The binder covers a patch of helices and loops, with both hydrophobic and charged side chains, on a LysR family transcriptional regulator from Sinomonas. The sequence shown may be just one domain of that protein. None of these binders has been made or tested, so every structure and every effect on binding is a prediction.

Target: MSAEHWGTVGNMVHLSGIRAFVAVAKYGSTIDAAAELGFTQSAISRQVADFERYVGTNLFGRRQGGMRLNAAGRDVLPAAVEILRLADSIAARPAAQGLPAGLPKAQNLRQ

Starting nanobody: QVQLVESGGGLVQAGGSLRLSCTASGRTSSIVEMAWFRQAPGKEREFLATVIFLFDTAYYMDSVKGRFTISRDKGKNTVYLQMDSLKPEDTAVYYCTAALSGSSDDDYWGQGTQVTVSS

A model of the two together, with the target as the first chain:
């Protein structure tokens, strides 16, 4: 757990931005994504923009059909979904067994 | 590359239904999204519906929501557009598109299939 690889100012990624991106990709609009996540449309737009800044490019194109993924968005989406899966597994992870209770088995944090 | 072949178009009376099919061949494992568009004479192409393969769910434009349903047969590299409650204004050439991973922003397009709805 190296602290030097946590984001610095200007290079941070927030799970909220990743979650907003995935929801907009899934539901096709910031309005529908906001309804699903329980946020305002403006908050979702801001969170997507923050994630796009982290990635360094827009992830939705001006293709017909509203908020459709561009090529970069299509490339990023699988990783974004996997990050959310792993992050959610931390919250639902069975507590690591303490060493005094025996030798714990190595845990694969992937589901 | 990927080739897309649409089928199922034809002439139908208003209020009727048609089911369009689009079968992909070639490098189909790279497809991440398939969508339906239409173009009426003298009008711009109109996006209708899409399915994103990772989620296996679809979303629709308001103009067709409730009347059209996109679905996918994973085993056949085929998407369908079930069109119900057809109206004369649905008369158009219908196109299937595919977007691939690692590609440019340009979609692959089929040749289109004509749907004509008589009043």
């Amino acid at each position: 757990m190296s602290a030097e690889h946590w984001g610095t100012v200007g290079n941070m990624v927030h799970l909220s931005g990743i979650r907003a991106f995935v929801a907009v990709a899934k539901y096709g609009s910031t309005i529908d994504a906001a309804a699903e996540l329980g946020f305002t449309q403006s908050a979702i737009s801001r969170q997507v923009a923050d994630f796009e800044r982290y990635v360094g490019t827009n992830l939705f194109g001006r293709r017909q059909g509203g908020m459709r993924l561009n090529a970069a968005g299509r490339d990023v989406l699988p990783a974004a979904v996997e990050i959310l899966r792993l992050a959610d597994s931390i919250a639902a992870r069975p507590a690591a067994q303490g060493l005094p209770a025996g030798l714990p088995k190595a845990q694969n944090l992937r589901q | 590359q990927v080739q897309l072949v649409e089928s199922g178009g034809g002439l139908v009376q208003a209020g009727g239904s048609l089911r369009l099919s689009c079968t992909a061949s070639g490098r189909t494992s790279s497809i991440v999204e398939m969508a339906w568009f239409r173009q009426a004479p003298g009008k711009e192409r109109e996006f209708l519906a899409t399915v994103i393969f990772l989620f296996d769910t679809a979303y629709y434009m308001d103009s067709v929501k409730g009347r059209f349903t996109i679905s996918r047969d994973k085993g056949k590299n085929t998407v369908y557009l079930q069109m119900d409650s057809l109206k004369p204004e649905d008369t158009a050439v219908y196109y299937c598109t595919a977007a691939l991973s690692g590609s440019s922003d340009d979609d692959y397009w089929g040749q289109g299939t004509q749907v004509t709805v008589s009043s």

Residues are numbered sequentially along each chain, not by an antibody scheme. The target's helices contribute V22, A25, K26 and Y27 in one stretch and A71, R74, D75, L77, P78 and V81 in another, while its loops supply G28 and the run from R63 to N70. The nanobody meets this surface with all three CDRs and part of its framework. Every mutation is in the binder, and each variant is built on, and compared with, the best design so far.

Problem: What happens when E33→D shortens an acidic side chain in CDR1?

Solution: The variant ranks higher and becomes the best design so far. E33 forms salt bridges with the target's R63 and R68, whereas D33 keeps only the R68 pairing. The binder's F55 also loses touch with target A25. These losses do not explain the gain, though a shorter acid may simply fit better beside R68.

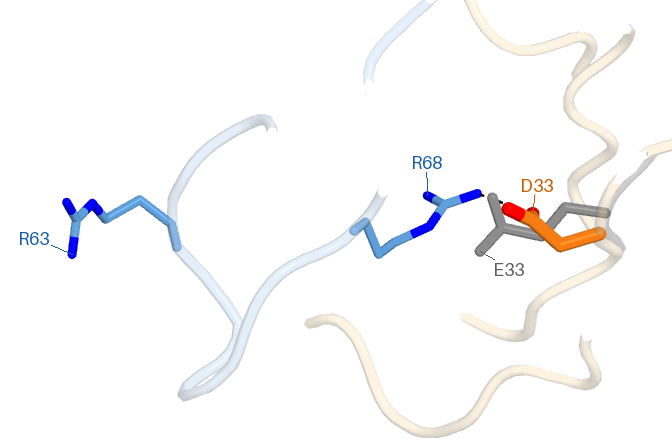
E33→D beside target R63 and R68, with the old side chain gray, the new one orange and the target's residues blue. Each close-up shows one of several predicted models, with close polar atoms joined by dashes; only those that persist from model to model count as bonds in the text.

Problem: How does the design respond to T57→R, a long, positive side chain in CDR2?

Solution: It ranks lower, so T57 stays. Threonine only grazes the target's K26, while arginine lies against both K26 and Y27, and the binder's F55 regains target A25. A positive charge next to a lysine may cost more than the added contact returns.

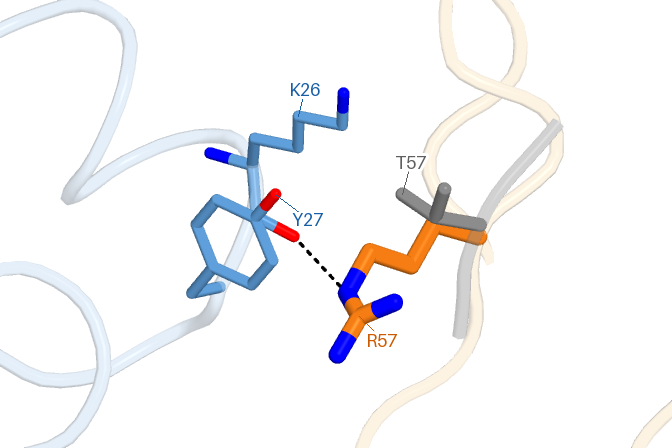
T57→R with target K26 and Y27.

Problem: What comes of pairing F55→V in CDR2 with L100→M in CDR3?

Solution: This pair ranks far lower and is dropped. The F55 ring rests against the target's V22, K26, L77 and V81, but valine reaches only K26. M100 keeps the backbone hydrogen bond that L100 makes to target R74, and the binder's L54 picks up target P78. Uncovering the hydrophobic patch is a likely cost, although the methionine may share the blame.

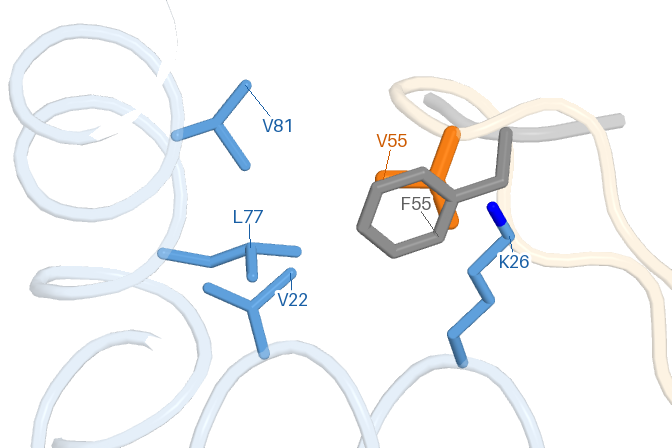
F55→V with target V22, K26, L77 and V81.

Problem: Within CDR3, what do A99→G and S101→T do together?

Solution: They rank higher, and both are carried forward. A99 sits against the target's R74, whereas glycine only brushes R68 and R74. T101 stays at the edge of target R74 and D75, as serine did, and just reaches P78.

The larger changes lie elsewhere. The binder's L100 and S104 lose their backbone hydrogen bonds to R74, but its D33 and D107 gain salt bridges to that arginine, and its T97 gains a hydrogen bond to R68. Removing the alanine methyl may let R74 settle between the acids, though neither mutation can be credited alone.

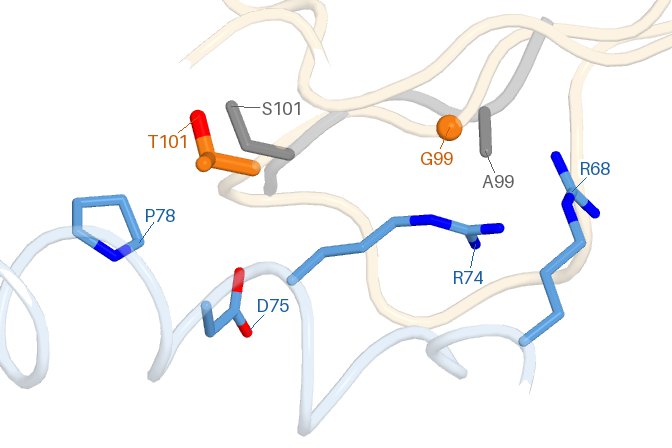
A99→G and S101→T with target R68, R74, D75 and P78.

Problem: Where does the design land with T57→I in CDR2 and S103→G in CDR3?

Solution: It lands lower in the ranking, and neither mutation is kept. T57 by now lies against the target's K26, and isoleucine does the same. S103 skims target A71 and D75, and glycine only A71. Such small shifts do not explain the result. A lost hydroxyl at either position, or a looser CDR3, could contribute.

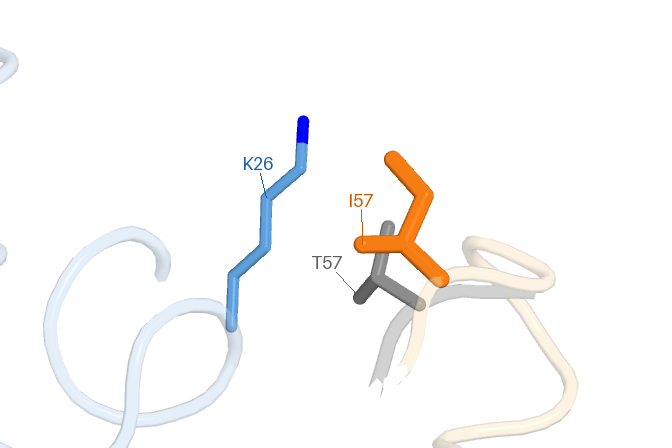
T57→I with target K26.

Problem: What does G99→V, on its own, do in CDR3?

Solution: The variant ranks far lower, and glycine remains. G99 lies at the fringe of the target's R68 and R74. With valine, the binder cannot be placed reliably on the target, so there are no new contacts to read. A branched side chain probably crowds the arginines or distorts the loop, which would make the lack of a side chain useful here.

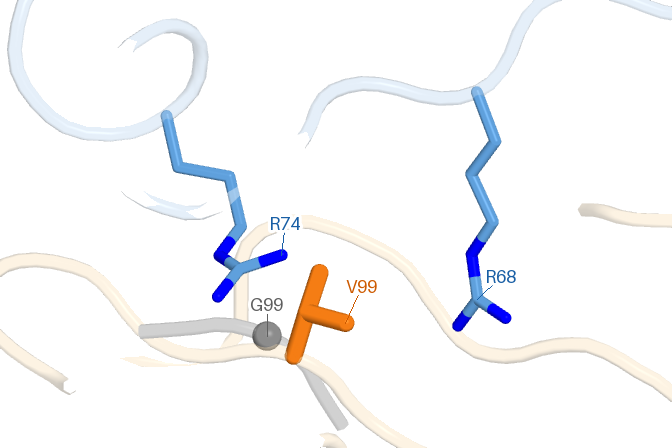
G99→V with target R68 and R74.

Problem: Suppose D33→E in CDR1 comes with F53→Y in CDR2. How does that compare?

Solution: It ranks far lower and is set aside. D33 pairs with both R68 and R74 of the target. E33 leans on R68 and keeps that salt bridge but loses the one to R74, which regains its hydrogen bond to the backbone of the binder's L100. Neither ring at position 53 makes lasting contact with the target. The lost charge pair is a plausible cause, but an indirect effect of the tyrosine cannot be excluded.

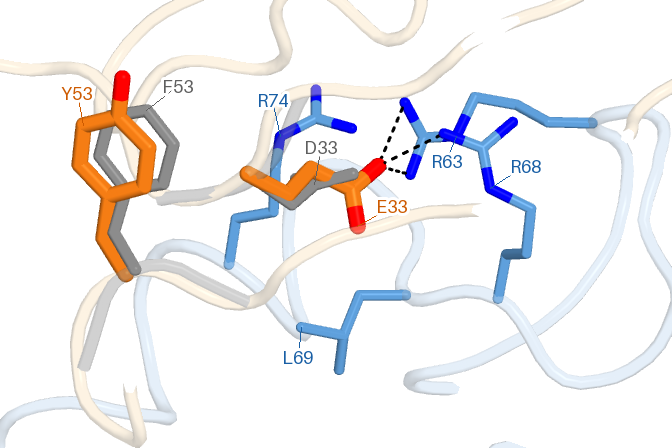
D33→E and F53→Y with target R63, R68, L69 and R74.

Problem: What is the effect of D33→Y in CDR1 together with I52→N in CDR2?

Solution: The combination ranks lower, so D33 and I52 stay. Tyrosine lies along the target's R74 and hydrogen-bonds to it, but as a neutral residue it cannot replace the salt bridges to R68 and R74. Position 52 only grazes target A25 and L77, before and after.

Elsewhere, the binder's T57 gains a hydrogen bond to the target's K26 backbone, L100 bonds to R74 through its own backbone, Y59 trades target Y27 for G66, and T97 lets go of R68. Losing the negative charge may outweigh the new bonds, though the asparagine's share is unknown.

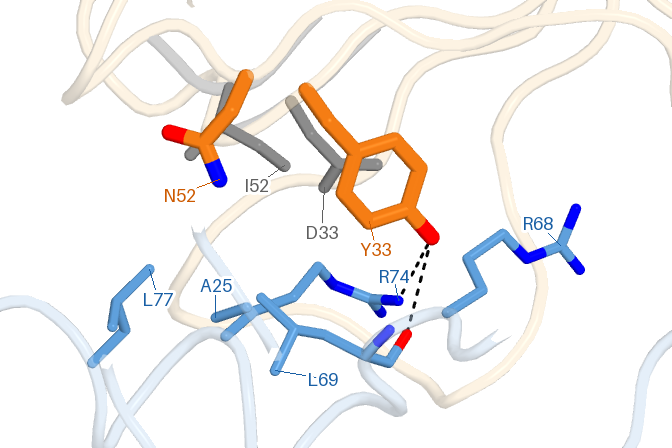
D33→Y and I52→N with target A25, R68, L69, R74 and L77.

Problem: What does an aromatic ring in CDR2 do, with T57→F?

Solution: The ranking is essentially unchanged, and threonine is retained. Phenylalanine keeps the contact with the target's K26 and adds Y27, while the binder's T101 gains a hydrogen bond to target D75. Arginine reaches the same neighbours yet ranks lower, which suggests that charge, more than bulk, is its drawback.

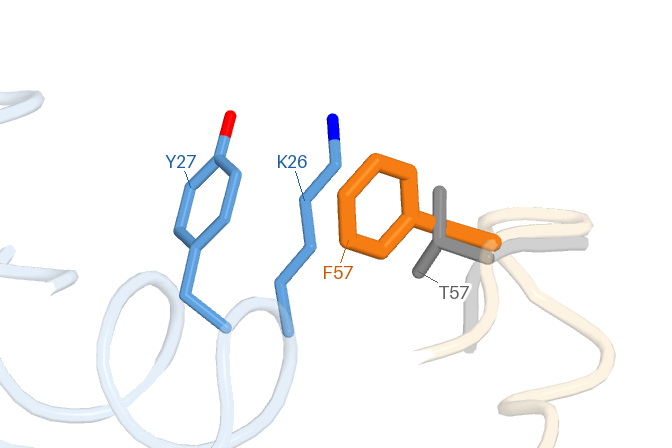
T57→F with target K26 and Y27.

Problem: How do the conservative mutations L54→I in CDR2 and D105→E in CDR3 fare?

Solution: Together they rank higher, giving a new best design so far. L54 touches the target's L77 and V81, and isoleucine keeps only V81. At this stage D105 has only a glancing contact with target A71, and so does E105. The binder's framework F47 loses target G65.

The neighbouring binder residue D106, however, gains a hydrogen bond to the backbone of A71, and its own backbone bonds to R74. A better seated CDR3 may account for the gain, but the two mutations are not separated here.

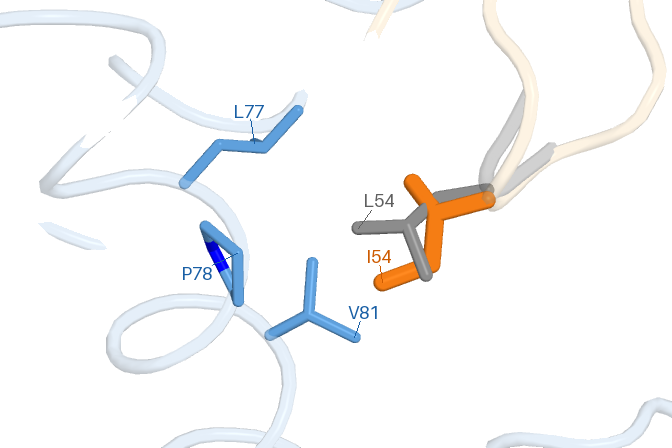
L54→I with target L77, P78 and V81.

Problem: What follows from introducing two rings, V32→F in CDR1 and T57→F in CDR2?

Solution: The design ranks far lower, and both are discarded. V32 rests on the target's R74, while phenylalanine spreads across L69, R74, L77 and P78. F57 again adds target Y27 to K26. The binder's F55 gains target A25, but its framework F37 loses R68. Since T57→F alone made little difference on an earlier design, suspicion falls on F32, whose bulk may wedge the surfaces out of register.

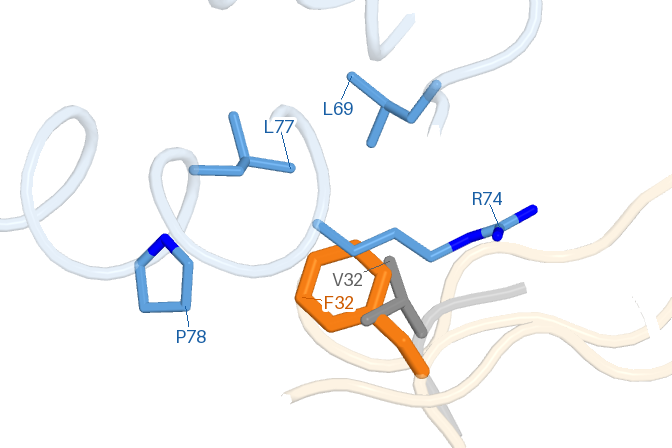
V32→F with target L69, R74, L77 and P78.

Problem: What if V32→E in CDR1 is combined with D106→Y in CDR3?

Solution: This variant ranks far lower and is not kept. Beforehand, V32 touches the target's R74 and D106 hydrogen-bonds to A71 and R74. Afterwards, no dependable binding arrangement emerges. Glutamate might pair with an arginine, but here it would also bring charge close to the target's hydrophobic L69 and L77. Tyrosine could separately disrupt the bonds made at 106. Either mutation, or both, may be responsible.

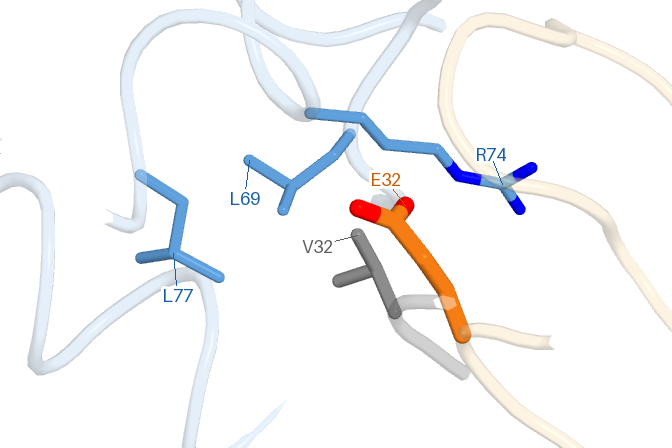
V32→E with target L69, R74 and L77.

Problem: How does D33→E behave when it is the only mutation?

Solution: It ranks lower, leaving aspartate in place. Like D33, glutamate forms salt bridges to the target's R68 and R74. It also presses against R74, and the binder's F55 gains target A25. The contacts alone do not explain the drop. Still, aspartate also outranks glutamate in the starting design, so the longer, more flexible acid probably fits less comfortably.

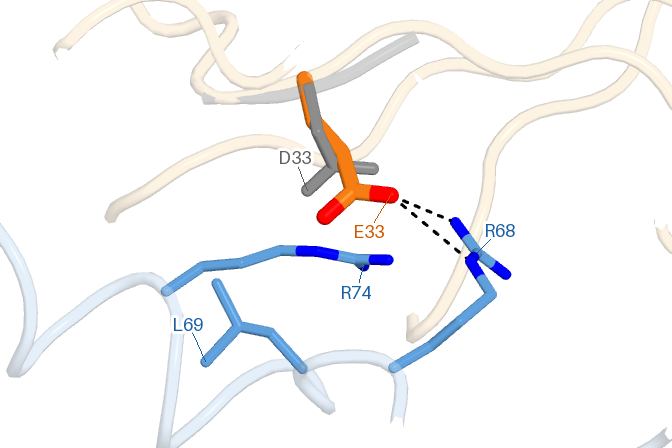
D33→E with target R68, L69 and R74.

Problem: What does trimming CDR2 with I54→V change?

Solution: The variant ranks about level with the best design so far, which keeps I54. Both side chains lie against the target's V81, and the binder's T101 gains a hydrogen bond to target D75. The smaller branched residue appears sufficient for this contact.

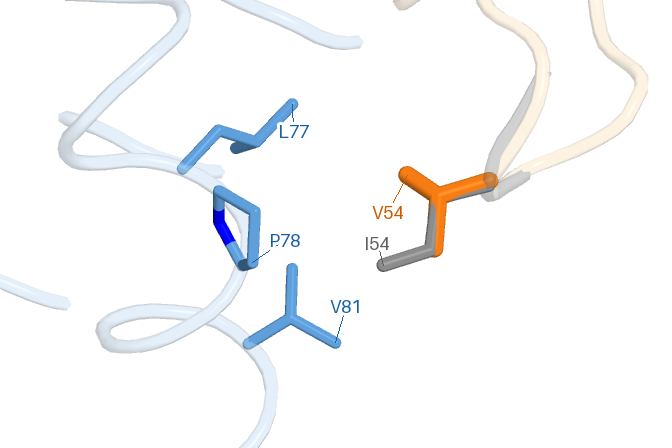
I54→V with target L77, P78 and V81.

Problem: What happens when CDR3 swaps acid lengths through E105→D and D107→E?

Solution: The ranking hardly moves, and the swap is not adopted. Either acid at 105 just skims the target's A71, and either acid at 107 forms salt bridges to R68 and R74. Length seems less critical here than at position 33, although opposing effects could cancel.

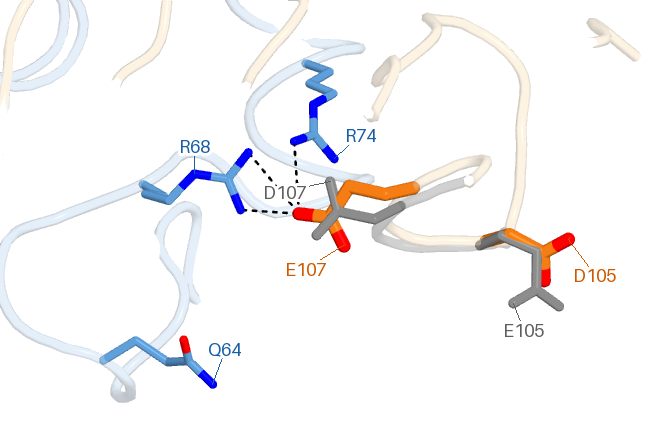
E105→D and D107→E with target Q64, R68 and R74.

Problem: What results from F55→G, which removes a CDR2 side chain entirely?

Solution: The design ranks lower, so F55 stays. The ring's contacts with the target's V22, K26, L77 and V81 vanish, and glycine holds on to nothing in their place. The binder's I54 gains target P78 and its T57 hydrogen-bonds to the K26 backbone, which may soften the loss. This single mutation supports the inference that covering the hydrophobic patch matters.

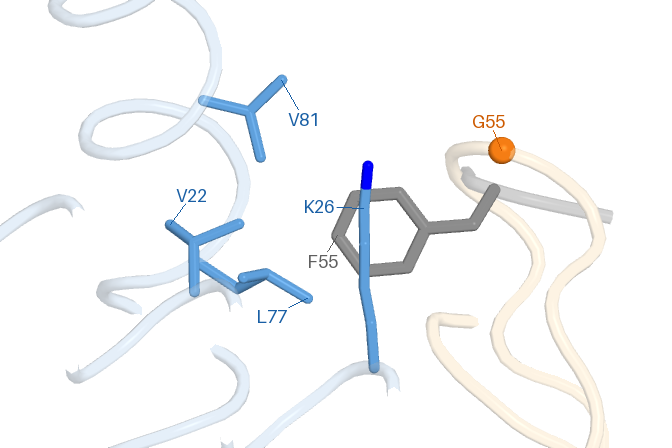
F55→G with target V22, K26, L77 and V81.

The best design overall carries E33→D, L54→I, A99→G, S101→T and D105→E. It ranks far higher than the starting nanobody, and its interface is predicted with confidence.

Final nanobody: QVQLVESGGGLVQAGGSLRLSCTASGRTSSIVDMAWFRQAPGKEREFLATVIFIFDTAYYMDSVKGRFTISRDKGKNTVYLQMDSLKPEDTAVYYCTAGLTGSSEDDYWGQGTQVTVSS

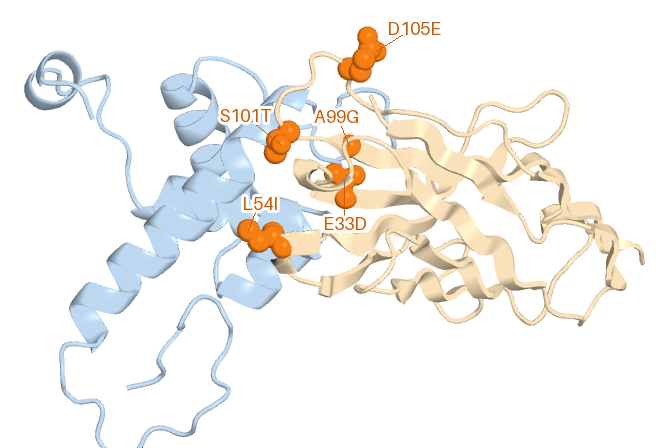
The whole final complex, with the target pale blue, the binder pale orange and the side chains that differ from the start as orange spheres.

Against this target, the predictions favor a binder that meets R68 and R74 with acids and covers the hydrophobic patch nearby. Binder position 33 does best with aspartate, while 107 appears to accept either acid. Compact residues suit their surroundings, with valine at 32 and glycine at 99. Phenylalanine at 55 spans the target's V22, K26, L77 and V81, and isoleucine or valine at 54 adds to the cover on V81.

Around this core, the binder's framework F37 and F47 rest against target R68, T57 meets K26, and Y59 lies on Y27 and G28. In CDR3, the G102 backbone hydrogen-bonds to target D75, and D106 to A71 and R74.

The predictions disfavor a branched side chain at 99, a longer acid at 33, arginine at 57 and loss of the ring at 55. With less certainty, because the mutations come in pairs, they also count against bulk or charge at 32 and tyrosine at 33 or 106. Fit and charge placement appear to matter more than touching as much of the target as possible.